Q: What are the two sequences?

A: The target is an SCP2 domain-containing protein from Thermodesulfobacteriota, possibly just one domain of it: MTPSTVQEVFDGMPGAFRAHKAEGVQMVFQFHITGDESGDWSVSIADGQCAVNPGTHPDPTTTLTLSDKNWLKLVAGKLNPAMALMTGKLKIGGDMMAAQRLGSLFKLG

The starting design is an 82-residue minibinder: SERERLLELIAQNEQDVAQDRRDLRSARRDLRDARAGRSKSPLTLRQRRELIAGTKRLLRDAKFFVRFFKRRLRAVERRAAQ

Folding the sequences together gives this model.
């Protein structure tokens, strides 16, 4: 239930996907995770489906940058996304409102 | 069962409503603090306004889904009573 690695988080995201929130949604979330478990993952939402891929997407809707430790805290419900933004622990590039929808599209925590 | 799935969806969206309300209060306070020169947040004023607007939209959506799934639950319960 609670992932302990960055890879486990991304592997579990399709199962945490909340399809009822995704009606008409077409977005690509690009994650840049820093720290010991650093890496890039893209999460694509289209047609009520969720796909997670390692690496970079050529045209993301929004880019999210945060440390591995802070990403794990967010997923565990130990770091509030809005507070992470306001304290600089989460950095958003591109569409801010699209980035805010991430928390509604996935049952994290 | 359909009933159990709907109850879970209602609970999830009610949790979303509570969280979105708290986030909105915090984001509004941060904007006021920024205008007074007291905020240490790295967000621009534009980003703070965007955070508030997006949180209001999320709150509206969560409230909609609470009502939507409650209506569906009542329909399921009526069919079961027939």
């Amino acid at each position: 239930m609670t992932p302990s690695t960055v890879q486990e988080v991304f592997d579990g995201m399709p199962g945490a996907f909340r399809a009822h929130k995704a009606e008409g949604v077409q977005m690509v979330f690009q994650f840049h995770i820093t720290g010991d478990e650093s890496g890039d993952w893209s999460v694509s939402i289209a047609d009520g489906q969720c796909a997670v891929n390692p690496g970079t997407h050529p045209d993301p809707t929004t880019t999210l940058t945060l440390s591995d430790k802070n990403w794990l805290k967010l997923v565990a419900g130990k770091l509030n996304p809005a507070m992470a933004l306001m304290t600089g622990k989460l950095k958003i590039g591109g569409d801010m409102m699209a980035a805010q929808r991430l928390g509604s599209l996935f049952k994290l925590g | 069962s359909e009933r159990e799935r709907l109850l879970e969806l209602i609970a999830q969206n009610e949790q979303d409503v509570a969280q979105d309300r708290r986030d909105l209060r915090s984001a509004r306070r941060d904007l006021r603090d920024a205008r007074a020169g007291r905020s240490k947040s790295p967000l621009t004023l534009r980003q703070r306004r965007e955070l508030i607007a997006g949180t209001k939209r999320l709150l509206r959506d969560a409230k909609f889904f609470v009502r939507f799934f409650k209506r569906r639950l009542r329909a399921v319960e009526r069919r079961a009573a027939q």

Q: Where do they meet?

A: Two binder helices and their connecting loop lie against a largely helical site. On the target, R18, H20, K21, R101 and K107 offer basic or polar side chains, N80 and Q100 offer amides, and A82, L85, M86, M96 and M97 supply nonpolar surface. All structures and binding outcomes here come from computation rather than measurement.

Q: What does D30N+L51F+G54E+F69Y do to the binder?

A: It ranks far worse than the start and yields no reliable model of the complex. Originally, D30 rests against target M86, L51 against target M86 and Q100, and F69 against target H20, while G54 grazes target M97 and Q100. A ring at 51 and a glutamate replacing glycine could crowd helix 2, but the four effects cannot be separated.

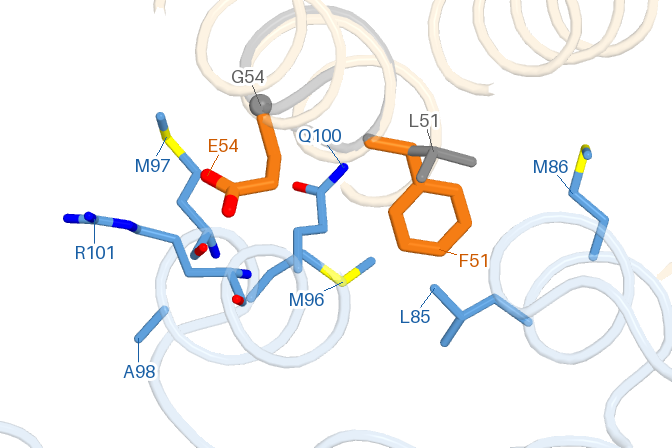
L51F and G54E overlaid on the earlier pose near target M86, M96, M97 and Q100, with old side chains gray, new ones orange and target residues blue. The close-ups each come from a single predicted structure, whose polar contacts are dashed; the discussion ignores those that don't recur across predictions.

Q: And N13S+A27V+P42K+F69Y?

A: This mutant is predicted to be strongly deleterious, and its placement is uncertain. In the start, N13 on helix 1 hydrogen-bonds to target H20 and K21, and loop residue P42 sits against target G88. Serine may be too short for those bonds, and lysine may loosen the loop. F69Y appears again, but never alone.

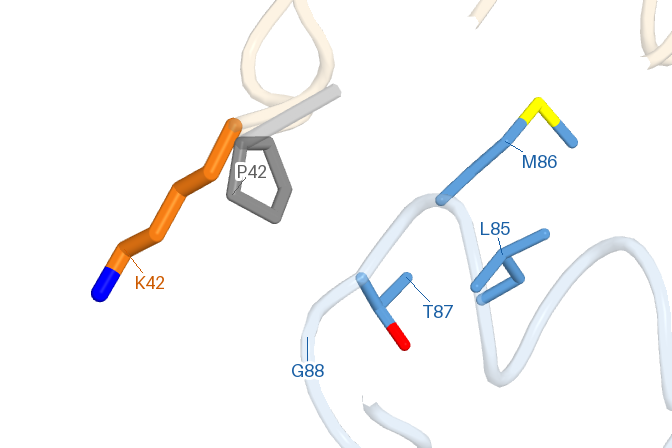
P42K near target M86, T87 and G88.

Q: What about D23F+T55I, one on each helix?

A: It ranks worse. D23 hydrogen-bonds to target N80, whereas F23 leans on target N80 and P81. T55 hydrogen-bonds to target Q100, which I55, lacking a hydroxyl, only brushes. Binder E8 also loses its salt bridge to target K107. The added nonpolar contact apparently does not repay the polar losses.

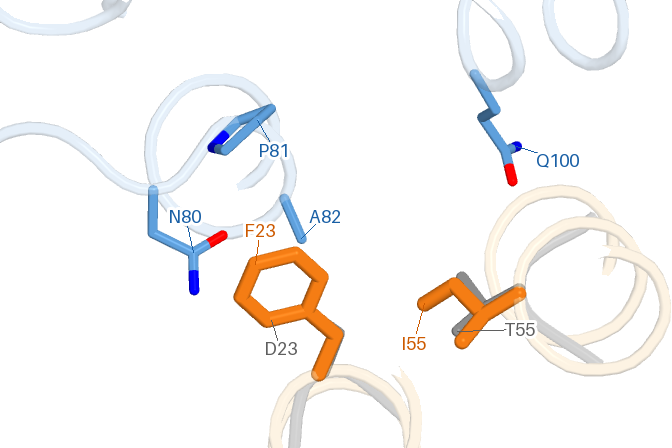
D23F and T55I with target N80, P81, A82 and Q100.

Q: How does P42Y+A62E fare?

A: Far worse than the start, with no dependable pose. Tyrosine replaces the compact proline beside target G88, and glutamate replaces a helix 2 alanine that skims target K21. An acid near lysine sounds attractive, but either larger side chain may lack room.

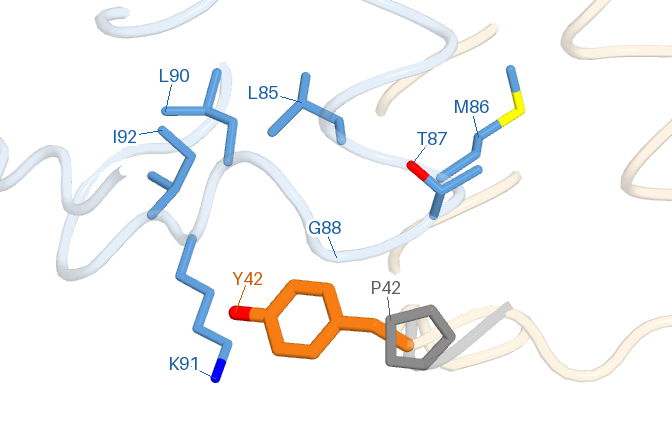
P42Y near target T87, G88, L90 and K91.

Q: What happens with L9S+L43F?

A: The pair is predicted to be highly deleterious, leaving the binding mode unresolved. L9 on helix 1 lightly touches target H20, and L43 in the loop nestles against target M86. Serine removes nonpolar surface, while a rigid ring may fit the methionine less well than leucine.

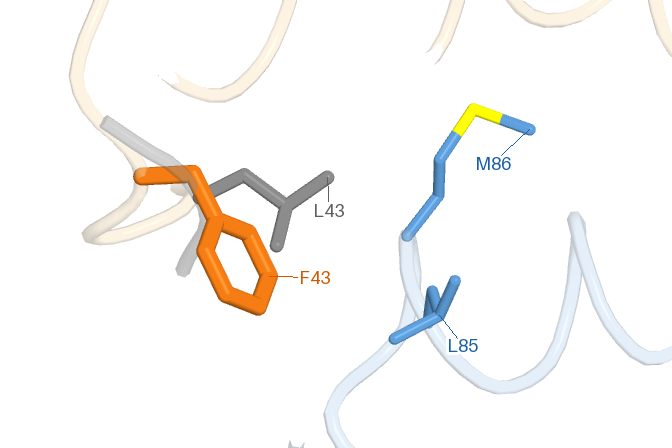
L43F overlaid on the earlier pose beside target L85 and M86.

Q: And S26L+D61E?

A: It ranks better and becomes the running best. On helix 1, S26 only grazes target M83 and M86, whereas L26 settles against M83. On helix 2, D61 has no lasting target contact, but E61, one methylene longer, forms salt bridges with target K21 and R101. Both changes suit their surroundings, and either could account for the gain.

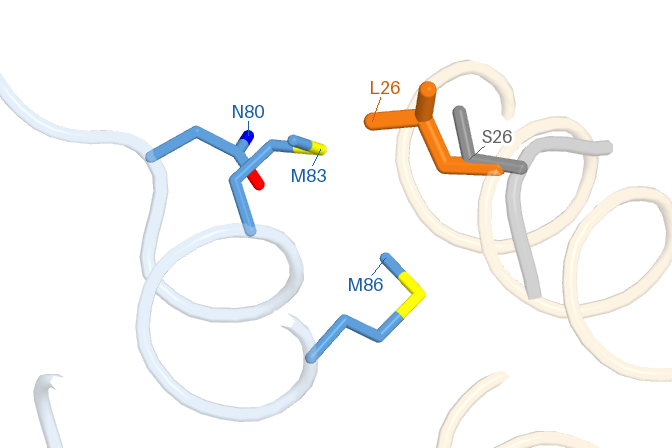
S26L with target N80, M83 and M86.

Q: What does P42T+E50D+G54A+L58I do on that background?

A: It ranks far worse, and no pose can be trusted. In the running best, P42 lies against target T87 and G88, E50 and G54 skim the area of target M97, and L58 rests on target Q100 and R101. The changes look mild, but aspartate and branched isoleucine favor helices less than the residues they replace, and threonine lacks proline's rigidity, any of which might matter.

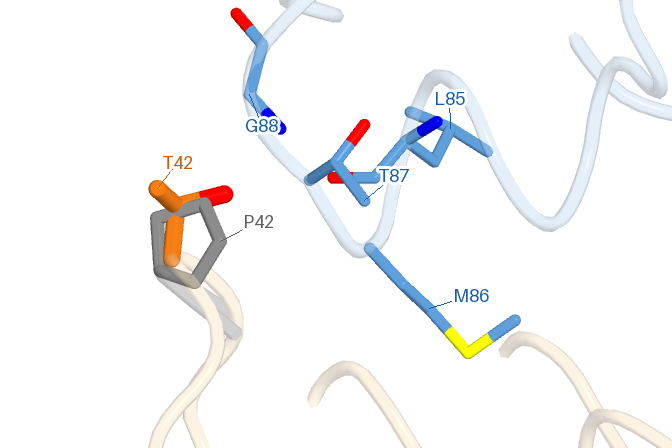
P42T beside target M86, T87 and G88.

Q: What about D16F+D23R, both on helix 1?

A: A large deleterious effect is predicted, with no convincing complex. Phenylalanine cannot make D16's salt bridges to target R18 and K21. Arginine also puts a long, positive side chain where D23 hydrogen-bonds to target N80. Losing acids opposite a basic site is a plausible cause.

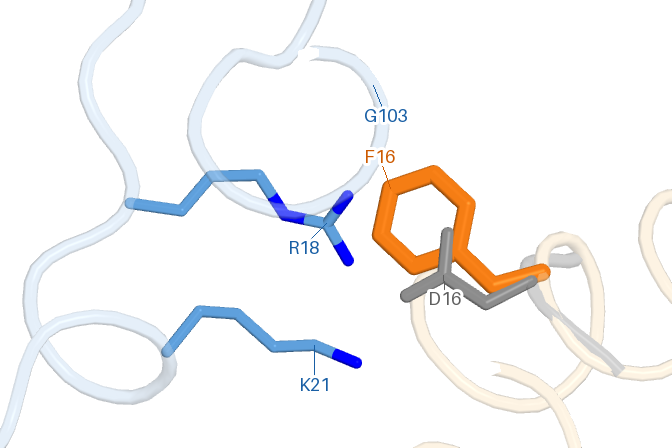
D16F overlaid on the earlier pose near target R18 and K21.

Q: And L9A+A27Q?

A: This one ranks worse. L9 now rests on target H20, a contact that alanine gives up. Q27 only brushes target A82 and Q100, where A27 brushes target M86. Binder L51 gains target L85 and M96, while binder P42 loses target T87. The glutamine seems to add little to offset the shortened leucine.

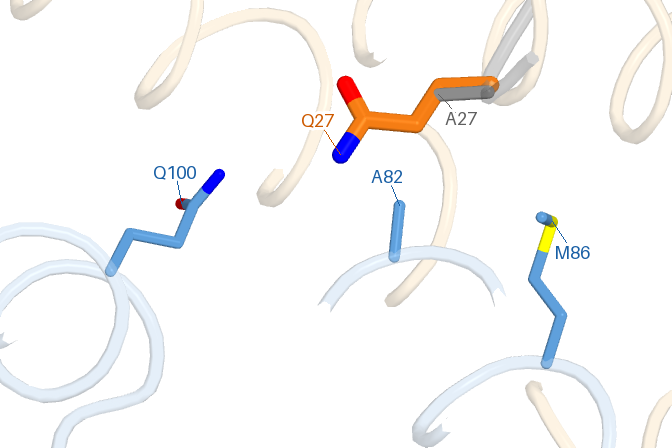
A27Q with target A82, M86 and Q100.

Q: How does D16Y+L26S compare?

A: It ranks far worse than the running best. Y16 makes no steady contact in place of the salt bridges to target R18 and K21, and restoring S26 weakens the contact with target M83. Binder E8, N13 and R57 also lose their links to target K107, K21 and M97, respectively, though binder L51 gains target M86. Charge pairing and nonpolar fit both appear to suffer.

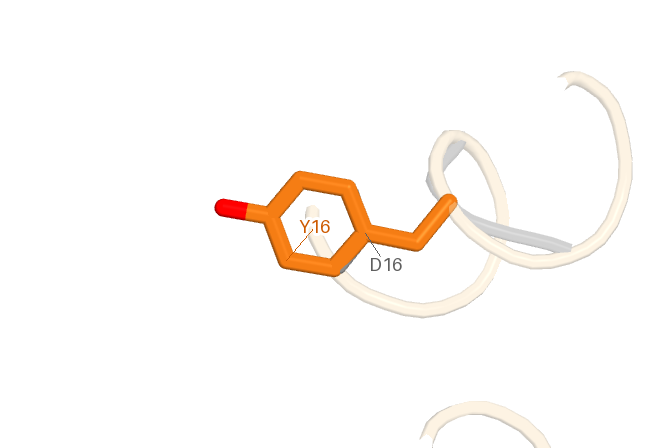
D16Y with the old binder overlaid on the new pose, and no target residue near enough to draw.

Q: What about Q47Y+E50Q+L58W+A62S, all on helix 2?

A: It is predicted to be strongly deleterious, and the binder has no well-defined position. Rings replace Q47, which lies against target M96, and L58, which lies against target Q100 and R101. They may be too bulky, though the two smaller changes cannot be excluded.

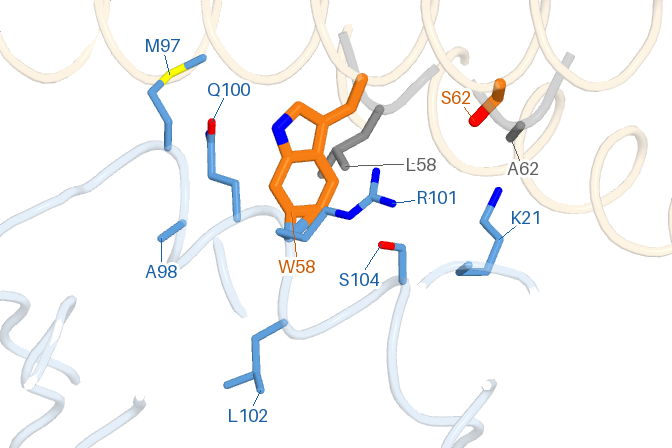
L58W and A62S near target K21, Q100, R101 and S104.

Q: And Q19K+L26F on helix 1?

A: The mutant ranks worse. F26 contacts target M83 just as leucine does, and position 19 trades a faint touch on target N80 for one on target P81. Binder L51 gains target M86, but the links from binder E8 to target K107 and binder R57 to target M97 disappear. The local contacts do not clearly explain the drop.

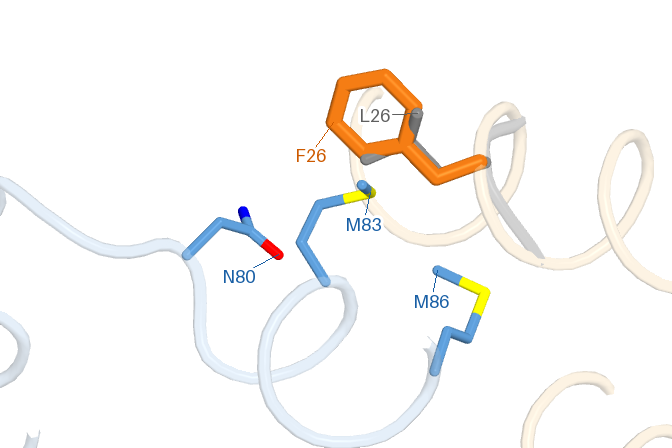
L26F with target N80, M83 and M86.

Q: What does E50Q+E61Q do?

A: Swapping these acids for amides is predicted to be deleterious. Position 50 skims target M96, M97 and Q100 either way. Q61 still touches target K21 but cannot form salt bridges with it or target R101. Although binder L51 gains target M86 and M96, the missing charge at 61 is the likelier explanation.

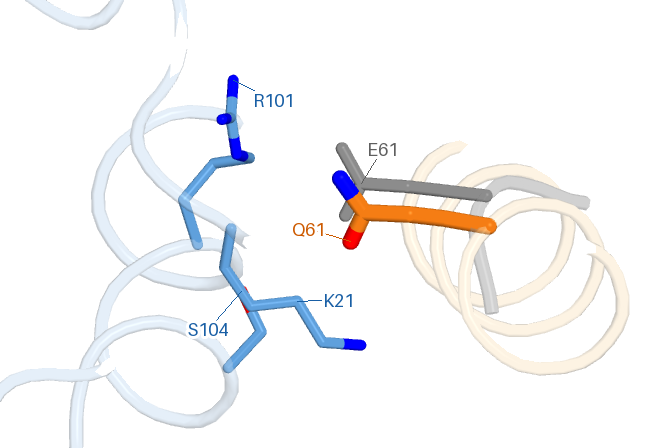
E61Q with target K21, R101 and S104.

Q: And S41I+F69T?

A: It ranks far worse, without a credible pose. Loop residue S41 hydrogen-bonds to the backbone of target M86, and F69 covers target H20. Isoleucine removes the hydroxyl and adds bulk to the loop, while threonine removes the aromatic face from helix 2. Either could be responsible.

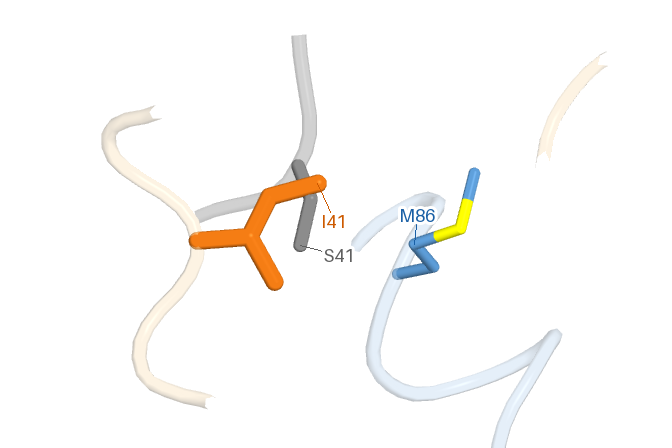
S41I beside target M86.

Q: How does Q12R+D30S+L51T+E61D fare?

A: The prediction is strongly deleterious, and the docking is uncertain. Arginine adds positive charge where Q12 grazes target R18, H20 and K107. The other mutations shorten side chains that meet target M86 (from 30), Q100 (from 51), and K21 and R101 (from 61). Repulsion and lost reach are both plausible.

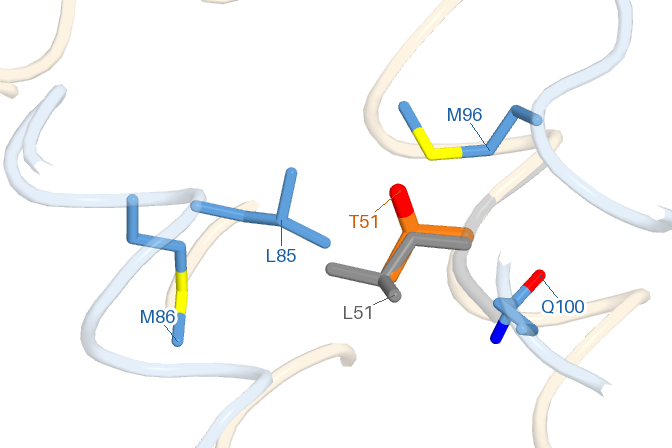
L51T overlaid on the earlier pose near target M86, M96 and Q100.

Q: What about N13Y+D16W?

A: It ranks far worse and gives no reliable arrangement. Large rings replace N13's hydrogen bonds to target H20 and K21 and D16's salt bridges to target R18 and K21. Aromatics can pair with cations, but this patch seems to prefer small polar partners.

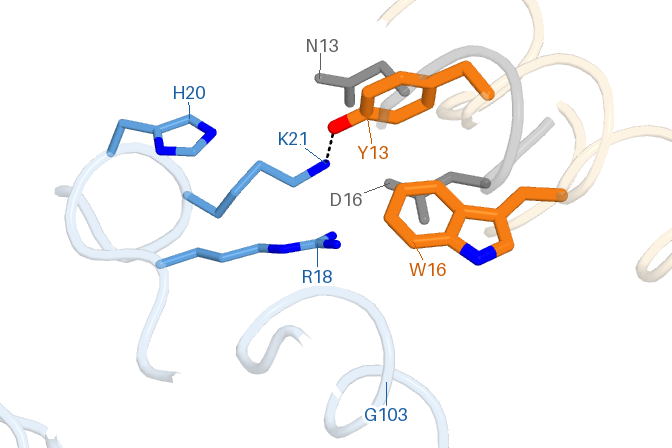
N13Y and D16W near target R18, H20 and K21.

Q: And A27W+E50Q+A53R+R57I?

A: This mutant is predicted to be beneficial and becomes the running best. Where A27 hardly reaches target M86, W27 spreads across target A82, L85 and M86. Q50 now rests on target M96 and R53 on target M97, while I57 keeps only a slight touch of the M97 that R57 lay against. Binder L26 gains target M86, and binder L51 gains target M96.

Binder E8 loses its salt bridge to target K107, and binder D23 loses its hold on target N80 and A82. Broader nonpolar coverage probably outweighs these losses. The tryptophan is an appealing explanation, but it is never tested alone.

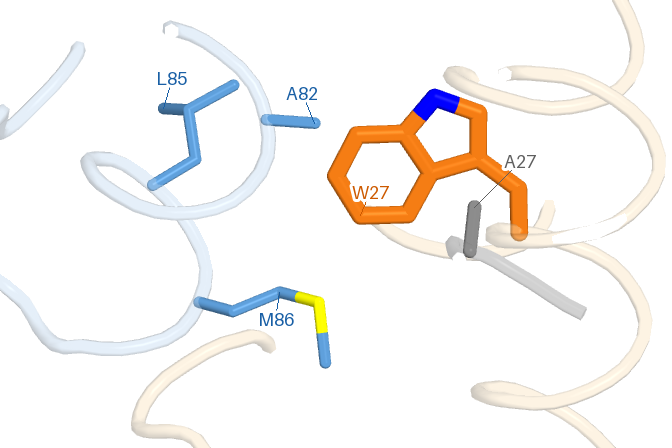
A27W with target A82, L85 and M86.

Q: What does D23T+S41G do from there?

A: It ranks better and is carried forward. T23 only brushes target A82, as D23 does by this stage. G41 gives up serine's hydrogen bond and close contact with target M86, and binder L26 loses M86 too. The contacts do not explain the gain. Glycine might relax the loop, or threonine might remove a charge that no longer has a partner.

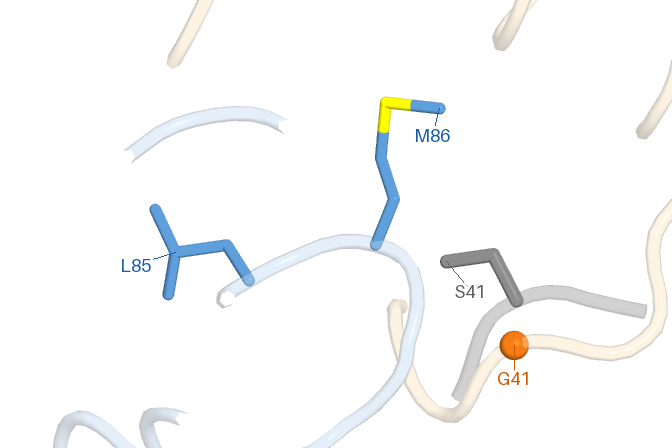
S41G beside target L85 and M86.

Q: Which design is best overall?

A: The one combining D23T+S26L+A27W+S41G+E50Q+A53R+R57I+D61E, which ranks far better than the start and has a confidently predicted interface: SERERLLELIAQNEQDVAQDRRTLRLWRRDLRDARAGRSKGPLTLRQRRQLIRGTKILLREAKFFVRFFKRRLRAVERRAAQ

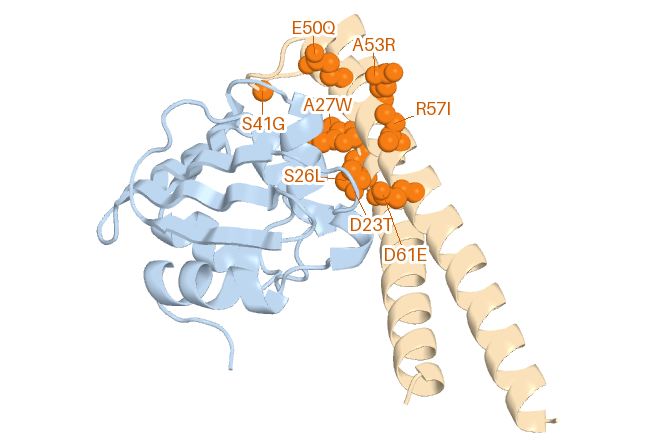
The whole final complex, with the target pale blue, the binder pale orange and side chains that differ from the start as orange spheres.

Q: What does this target want from a binder?

A: The predictions favor polar partners for its basic patch: binder N13 for target H20 and K21, an acid at 16 for target R18 and K21, and a glutamate at 61 long enough to reach target R101. Binder F65 and F69 add aromatic cover at target H20.

They also favor close coverage of the methionine-rich surface. Binder W27 spans target A82, L85 and M86, with binder D30 and L43 alongside M86 and binder P42 at target G88. Binder Q47, Q50, L51 and R53 cover target M96 and M97, while binder L51, L58 and the hydroxyl of T55 engage target Q100.

They disfavor mutants with aromatics at 13 or 16, a neutralized 61, or replacements for P42, L51 and L58. Since every mutant carries several mutations, these preferences are inferences from combinations.